# Designing a minibinder against an Alistipes DUF1273 family protein

The target is a DUF1273 family protein from Alistipes, or possibly one domain of it.

Target sequence: MAADWLLLGVEAERNRSVAFTGHQDYDGSADGILRAAVYRLWSEGFRFFLSGMACGFDLAAAEAVLALRGECAGMELVAVVPFAGQPDSFSDADKRRYADVLAAADRTVVLADSYSRGCYYRRNDYLVDHAVRVVAWYIRRNSGTGYTVRRARHQGIEVLNLYEDKMNPTLF

Starting binder: MNLKYTTENYTLEMKPIPNGRSVITLREYKGGKVTKIREYAKTSKAPEIFEQYKAWVKRQEAKAQ

Computed backbone of the complex, before any changes:
């Protein structure tokens, strides 16, 4: 279905919304930079942080938002779930992480009742269509992350790729 | 507290669920197919979210005629 599932729950809020996208094999090595980026975006006025709830970067990013939410007034985690059974194939450890994040999320949007071809692309389209900033952990071009980053850039959305920041730290 | 809004091409429902949350279900009926989205939120916030979905539905119906 087209990406016209707009925004109405968050339309006025899109201007304060950030989406995460990143590889599922993200190992937590940039968690410090990730938390700093989330904090900085909040200090700039962003309030709604959208995670697609996949293993790896999506869960780590959601956890960073939850860790900061208690000290960052108005910060909300929005879980964007491609289908209701998303974690069924996750490891036991990742199922527990997923469940804990989902239980703590301020809002959860479930885009389908069950898996269908294209559900991950629809979730990624939803993320881009509901945000004006993207925070990424992006290395491999031929990936769902690569698709999401290219779509965001094509719409003129600023993408902060934490992989590039880690490899090329800011000079002061 | 249950809310419902029905148009030619959409149904929108809100109902409470356990643990102080509510679910809002949007269904689109197009080309003989049903597309469903669900949103879960605190019950205190759900009516505002429902009204936002309702406004979106009204805009879609206005575009369709």
């Amino acid at each position: 279905m087209a990406a016209d599932w707009l925004l109405l729950g968050v339309e006025a809020e899109r201007n304060r919304s950030v989406a995460f996208t990143g590889h599922q094999d993200y190992d937590g090595s940039a968690d410090g930079i990730l938390r700093a980026a989330v904090y900085r975006l909040w200090s700039e006025g962003f309030r709604f942080f959208l995670s697609g709830m996949a293993c790896g970067f999506d869960l780590a990013a959601a956890e960073a938002v939850l860790a900061l939410r208690g000290e960052c007034a108005g910060m909300e985690l929005v879980a964007v779930v491609p289908f209701a059974g998303q974690p069924d194939s996750f490891s036991d450890a990742d199922k527990r992480r997923y469940a804990d994040v989902l239980a703590a999320a301020d809002r959860t949007v479930v885009l389908a009742d069950s898996y269908s071809r294209g559900c991950y692309y629809r979730r990624n389209d939803y993320l881009v269509d509901h945000a004006v900033r993207v925070v990424a952990w992006y290395i491999r071009r031929n990936s769902g992350t690569g698709y999401t980053v290219r779509r965001a850039r094509h719409q003129g959305i600023e993408v902060l790729n934490l992989y590039e920041d880690k490899m090329n730290p800011t000079l002061f | 507290m249950n809310l419902k809004y029905t148009t030619e091409n959409y149904t929108l429902e809100m109902k409470p669920i356990p643990n102080g949350r509510s679910v809002i279900t949007l269904r689109e009926y197009k080309g003989g197919k049903v597309t469903k989205i669900r949103e879960y939120a605190k019950t205190s916030k759900a009516p505002e979210i429902f009204e936002q979905y309702k406004a979106w539905v009204k805009r879609q119906e206005a575009k369709a005629q």

All structures and outcomes here are computed predictions, and none has been checked by experiment.

## Strand 4 and its neighbours

The first variant combines Thr35 to Asp with Ala41 to Lys, both on the binder's strand 4, and is predicted to hurt binding badly. Asp35 loses the packing that Thr had on target Trp5. Ala41 only grazes target Asp106 and Arg107, whereas Lys forms a salt bridge with target Glu76 and presses its positive charge close to Arg107. The pose shifts, and binder Lys45 loses its own bridge to Glu76. Crowding and repulsion are plausible causes, but either mutation could be responsible.

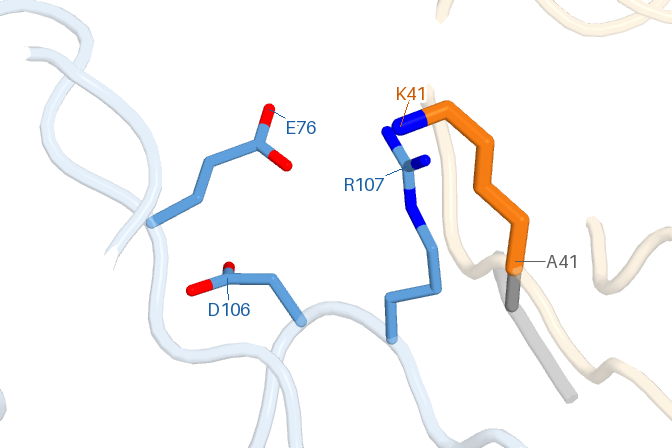
Ala41 to Lys, with the old side chain in gray, the new one in orange, and target Glu76, Asp106 and Arg107 in blue. Here and below, any dashes link polar atoms that lie close in one sampled model; the text goes by what most predictions agree on, which may be fewer bonds.

With Glu39 to Leu, the modelled complex seems more loosely bound. Both side chains rest on target Val109, but Glu also forms a salt bridge with target Arg107. Leu offers that arginine no replacement contact, which may explain the loss.

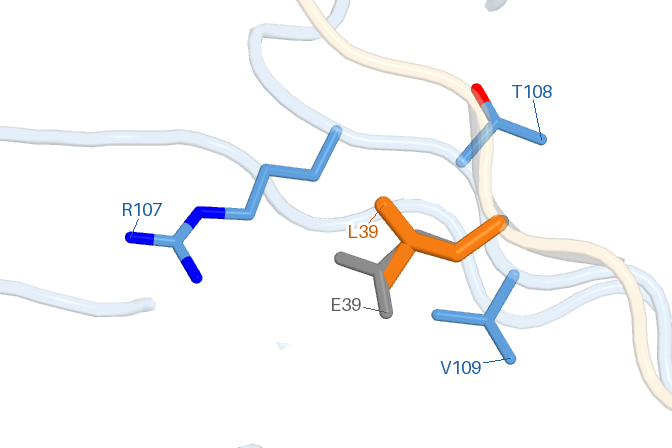
Glu39 to Leu, beside target Arg107, Thr108 and Val109.

Relative to the running best, still the starting design, Glu28 to Pro on strand 3 with Ile37 to Leu on strand 4 weakens the predicted association. Both original residues pack on target Trp5, and neither replacement does. Leu37 lies against target Val109 and Leu111 instead, and binder Leu26 also loses Trp5. Uncovering that large ring probably costs hydrophobic burial, and proline is generally a poor fit for a strand.

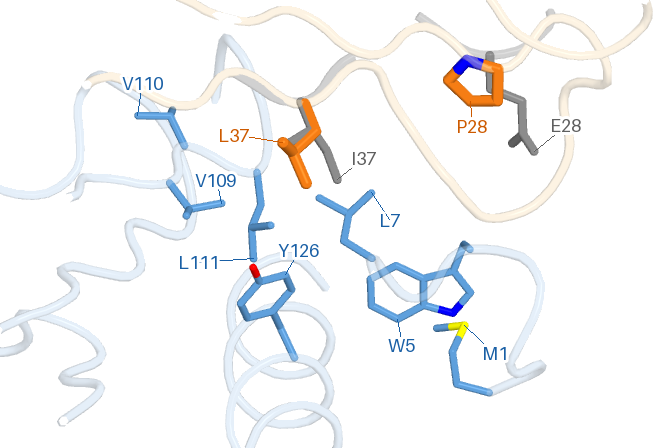
Ile37 to Leu and Glu28 to Pro, with target residues including Trp5, Val109 and Leu111.

## Helix 1 and the strand pairing

The short version for Gln52 to Phe, on the binder's helix 1: binding is predicted to be worse. Phe sits against target Gly9 just as Gln does, so the contacts do not explain the drop.

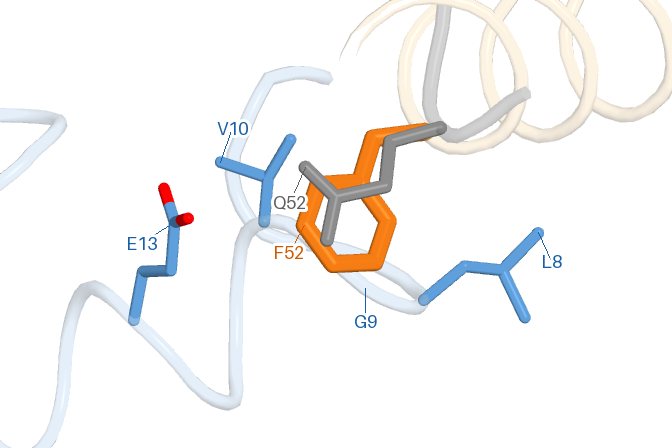
Gln52 to Phe, near target Leu8, Gly9, Val10 and Glu13.

The Arg38 to Glu variant is predicted to be roughly affinity-preserving and is not carried forward. It replaces a salt bridge to target Asp113 with a like charge nearby, while the backbone hydrogen bond to target Val110 survives. That bond pairs strand 4 with the target's strand, and it appears to matter more here than the side chain's charge.

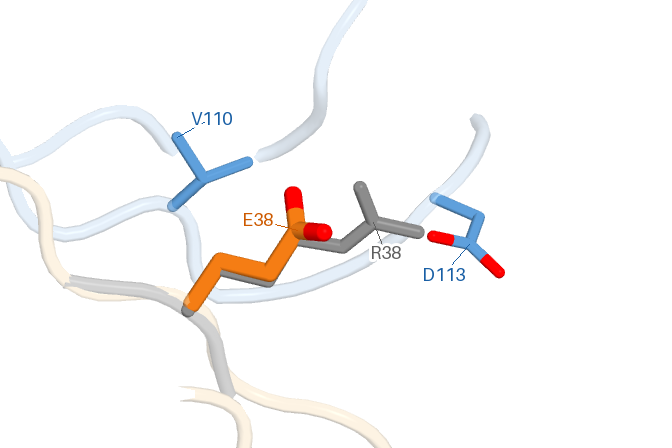
Arg38 to Glu, beside target Val110 and Asp113.

Arg38 to Tyr together with Trp56 to Leu, on helix 1, is expected to hurt binding. Tyr38 keeps the backbone bond and trades the Asp113 bridge for packing on target Val110. Trp56 spans target Trp5, Leu6 and Leu8, but the smaller Leu reaches only Trp5, and several neighbouring contacts rearrange. Since position 38 tolerates charge reversal, the missing tryptophan is the likelier cause, though this pair cannot prove it.

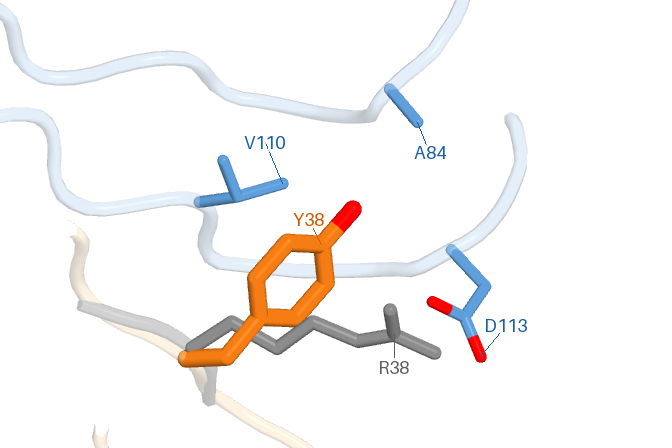
Arg38 to Tyr, with target Ala84, Val110 and Asp113.

## Side chains along strand 4

With Thr35 to Ser, the predicted complex seems more tightly bound, and this becomes the running best. Ser drops a methyl group yet still packs on target Trp5. Binder Tyr53 gains contact with target Leu8, but that also happens in the first variant and with Arg38 to Glu, so the contacts give no clear reason for the improvement.

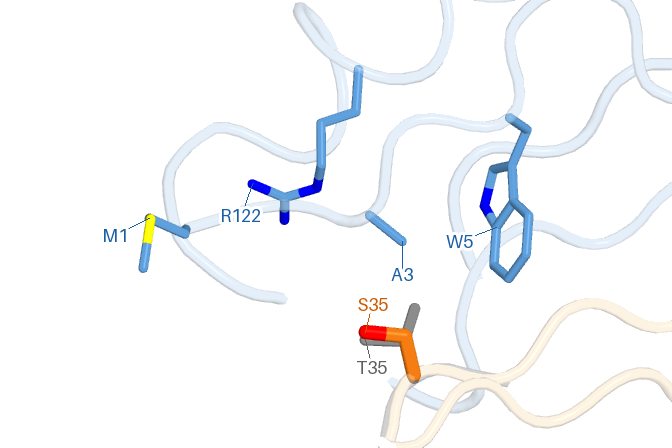
Thr35 to Ser, among target Met1, Ala3, Trp5 and Arg122.

Relative to the running best, now carrying Ser35, Ala41 to His greatly weakens the predicted association. The variant cannot be placed on the target with confidence, so its contacts cannot be interpreted. Taken with the earlier Lys variant, it suggests limited room beside target Asp106 and Arg107.

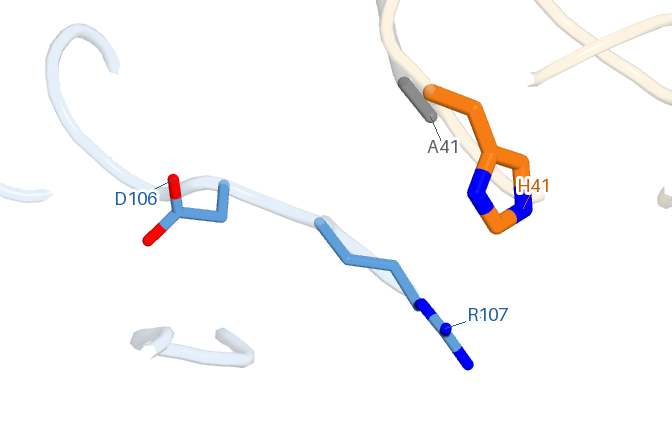
Ala41 to His, near target Asp106 and Arg107.

For Lys36 to Ala with Ile37 to Tyr, the short version is much worse predicted binding. Ala36 gives up the packing and salt bridge that Lys makes with target Asp113. In the running best, Ile37 nestles among target Trp5, Leu8, Val109 and Leu111. Tyr loses Leu8, although it reaches target Tyr126 and hydrogen bonds to it. The lost bridge, an awkward ring in an aliphatic site, or both could outweigh that new bond.

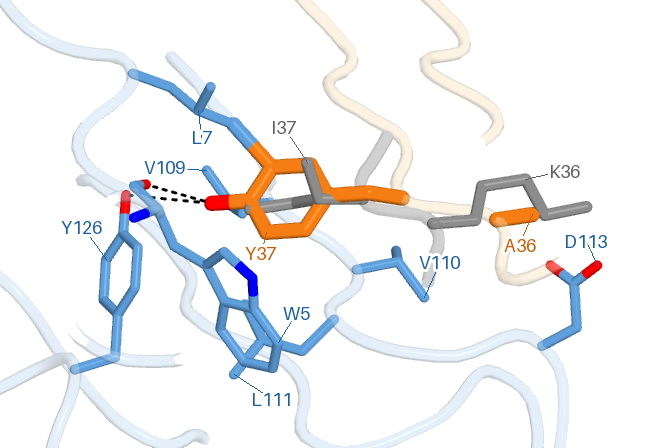
Ile37 to Tyr and Lys36 to Ala, with target residues including Trp5, Val109, Leu111, Asp113 and Tyr126.

The variant pairing Ile37 to Asn with Arg38 to Tyr is predicted to be strongly affinity-lowering. Polar Asn only skims the hydrophobic patch that Ile fills, and binder Leu26 loses target Trp5. Tyr38 again keeps its backbone bond and packs on target Val110 without the Asp113 bridge. Emptying the patch is the most natural explanation, though Tyr38 may contribute.

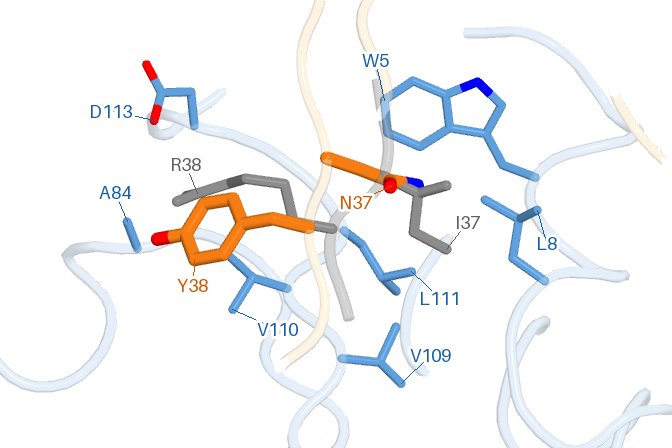
Arg38 to Tyr and Ile37 to Asn, with target residues including Trp5, Leu8, Val110, Leu111 and Asp113.

## Around the target's strand and N-terminal loop

Tyr40 to Thr on strand 4, combined with Trp56 to Met, hurts predicted binding. Thr40 retains the backbone hydrogen bond to target Thr108 but loses the ring's packing on Thr108 and Val110. In the running best, Trp56 covers target Trp5 and Leu8 and hydrogen bonds to the backbone of target Leu6. Met has no side-chain donor and merely brushes Leu8. Binder Arg38 also swaps its Asp113 bridge for packing on Val110.

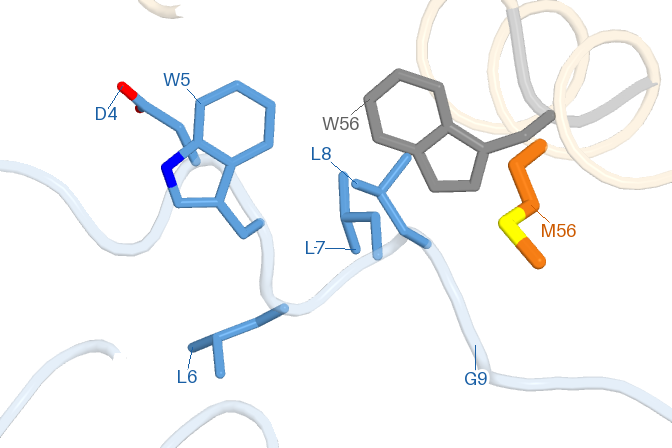
Trp56 to Met, against the target loop from Asp4 to Gly9.

With Tyr40 to Met alone, the modelled complex seems about as tightly bound, so the running best stands. Met keeps both the backbone bond and the packing on target Thr108, while binder Arg38 takes over contact with target Val110. An aromatic ring therefore looks optional here. That casts suspicion on Met56 in the previous variant, although Thr40 is not tested alone.

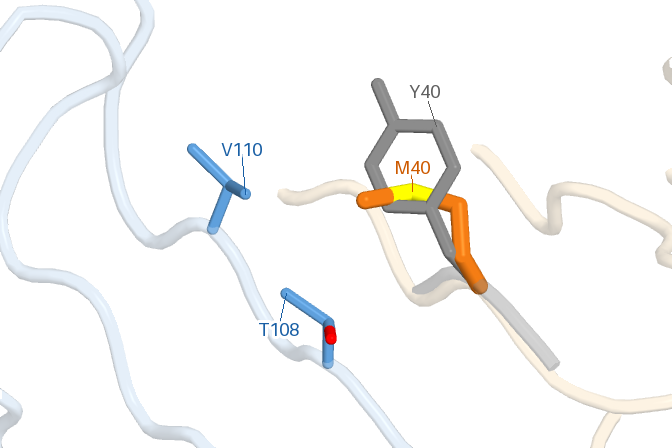
Tyr40 to Met, beside target Thr108 and Val110.

Relative to the running best, Lys33 to Phe with Glu39 to Val, both on strand 4, strengthens the predicted association, and both are carried forward. Lys33 only grazes target Met1, and Phe makes no lasting target contact. Val39 gives up the salt bridge but packs on both target Arg107 and Val109, whereas the earlier Leu packs only on Val109. Valine's branched shape also suits strands. That makes it an appealing explanation, but an indirect effect of Phe33 cannot be excluded.

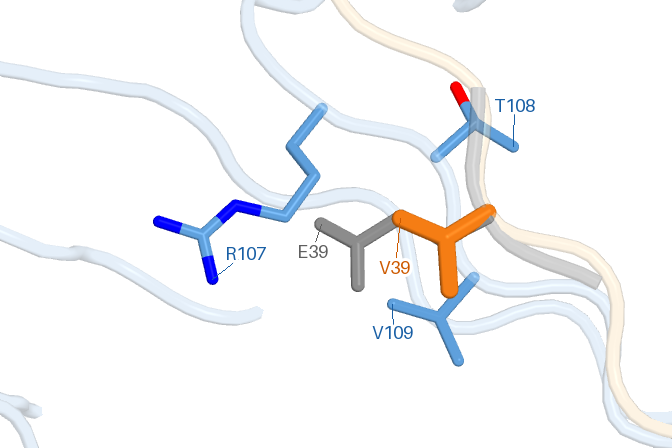
Glu39 to Val, beside target Arg107, Thr108 and Val109.

The short version for Ala41 to Thr: likely no real change in predicted binding, and Ala stays. Thr touches target Asp106 and Arg107 as lightly as Ala does. This fits a site that accepts small side chains but struggles with bulkier ones.

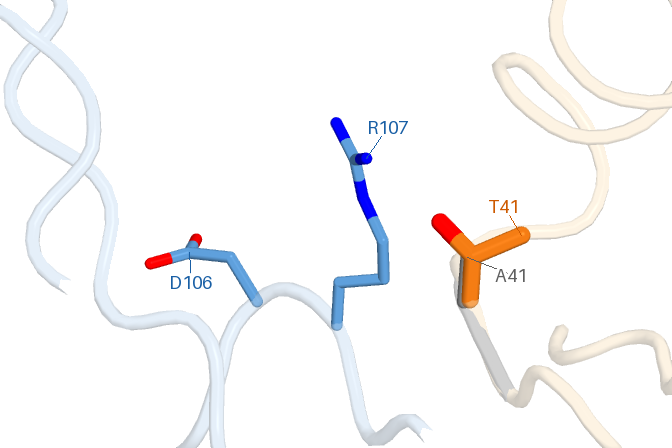
Ala41 to Thr, near target Asp106 and Arg107.

## Position 52 on helix 1

The Gln52 to Ala variant is predicted to be affinity-lowering. In the running best, Gln lies across target Gly9 and Val10, and Ala appears too short to hold either contact.

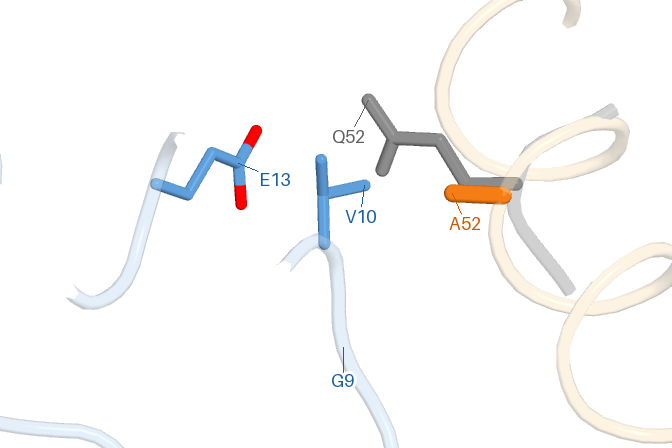
Gln52 to Ala, facing target Gly9, Val10 and Glu13.

Gln52 to Leu is also expected to hurt binding. Leu loses target Val10 and only brushes target Gly9, Ala12 and Glu13. With Phe, Ala and Leu all faring worse, the site may prefer a long, flexible side chain with a polar tip.

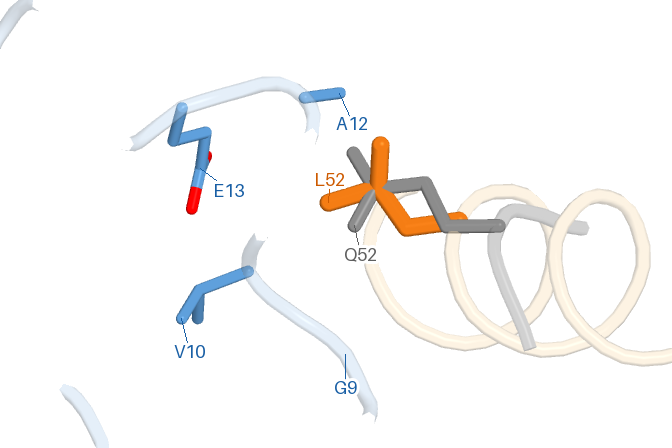
Gln52 to Leu, facing target Gly9, Val10, Ala12 and Glu13.

## The assembled interface

The best design overall carries Lys33 to Phe, Thr35 to Ser and Glu39 to Val. It is predicted to bind better than the start, with a confidently modelled interface.

Final binder: MNLKYTTENYTLEMKPIPNGRSVITLREYKGGFVSKIRVYAKTSKAPEIFEQYKAWVKRQEAKAQ

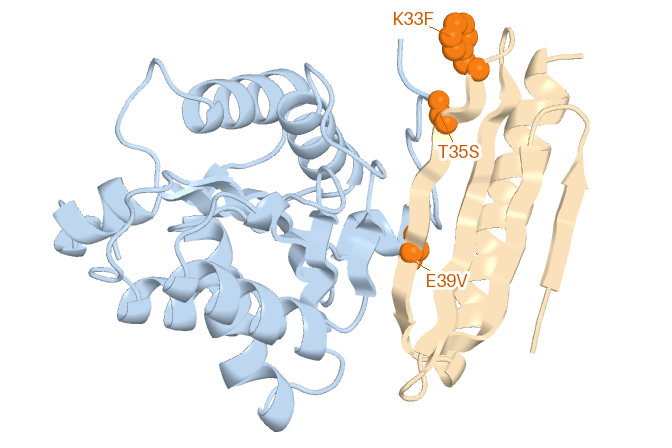
The final complex, with the target in pale blue, the binder in pale orange, and side chains that differ from the start as orange spheres.

The predictions favor a binder whose strand 4 pairs with target Val110 and Thr108 through the backbones of positions 38 and 40. Those side chains have some freedom: Arg or Glu serves at 38, and Tyr or Met at 40. Val39 fits against target Arg107 and Val109, at least alongside Phe33, and Lys36 supplies a salt bridge to target Asp113.

The predictions also favor covering target Trp5 and Leu8 with binder Leu26, Ile37 and Trp56, helped by Tyr53 on Leu8. Every variant replacing Ile37 or Trp56 fares worse, though always with a second mutation present. Gln is preferred at 52, Ser over Thr at 35, and a small residue at 41.

The changes to avoid, on these predictions, are bulk at 41, Leu at 39, nonpolar replacements at 52, and mutations that strip the hydrophobic packing from target Trp5 and Leu8.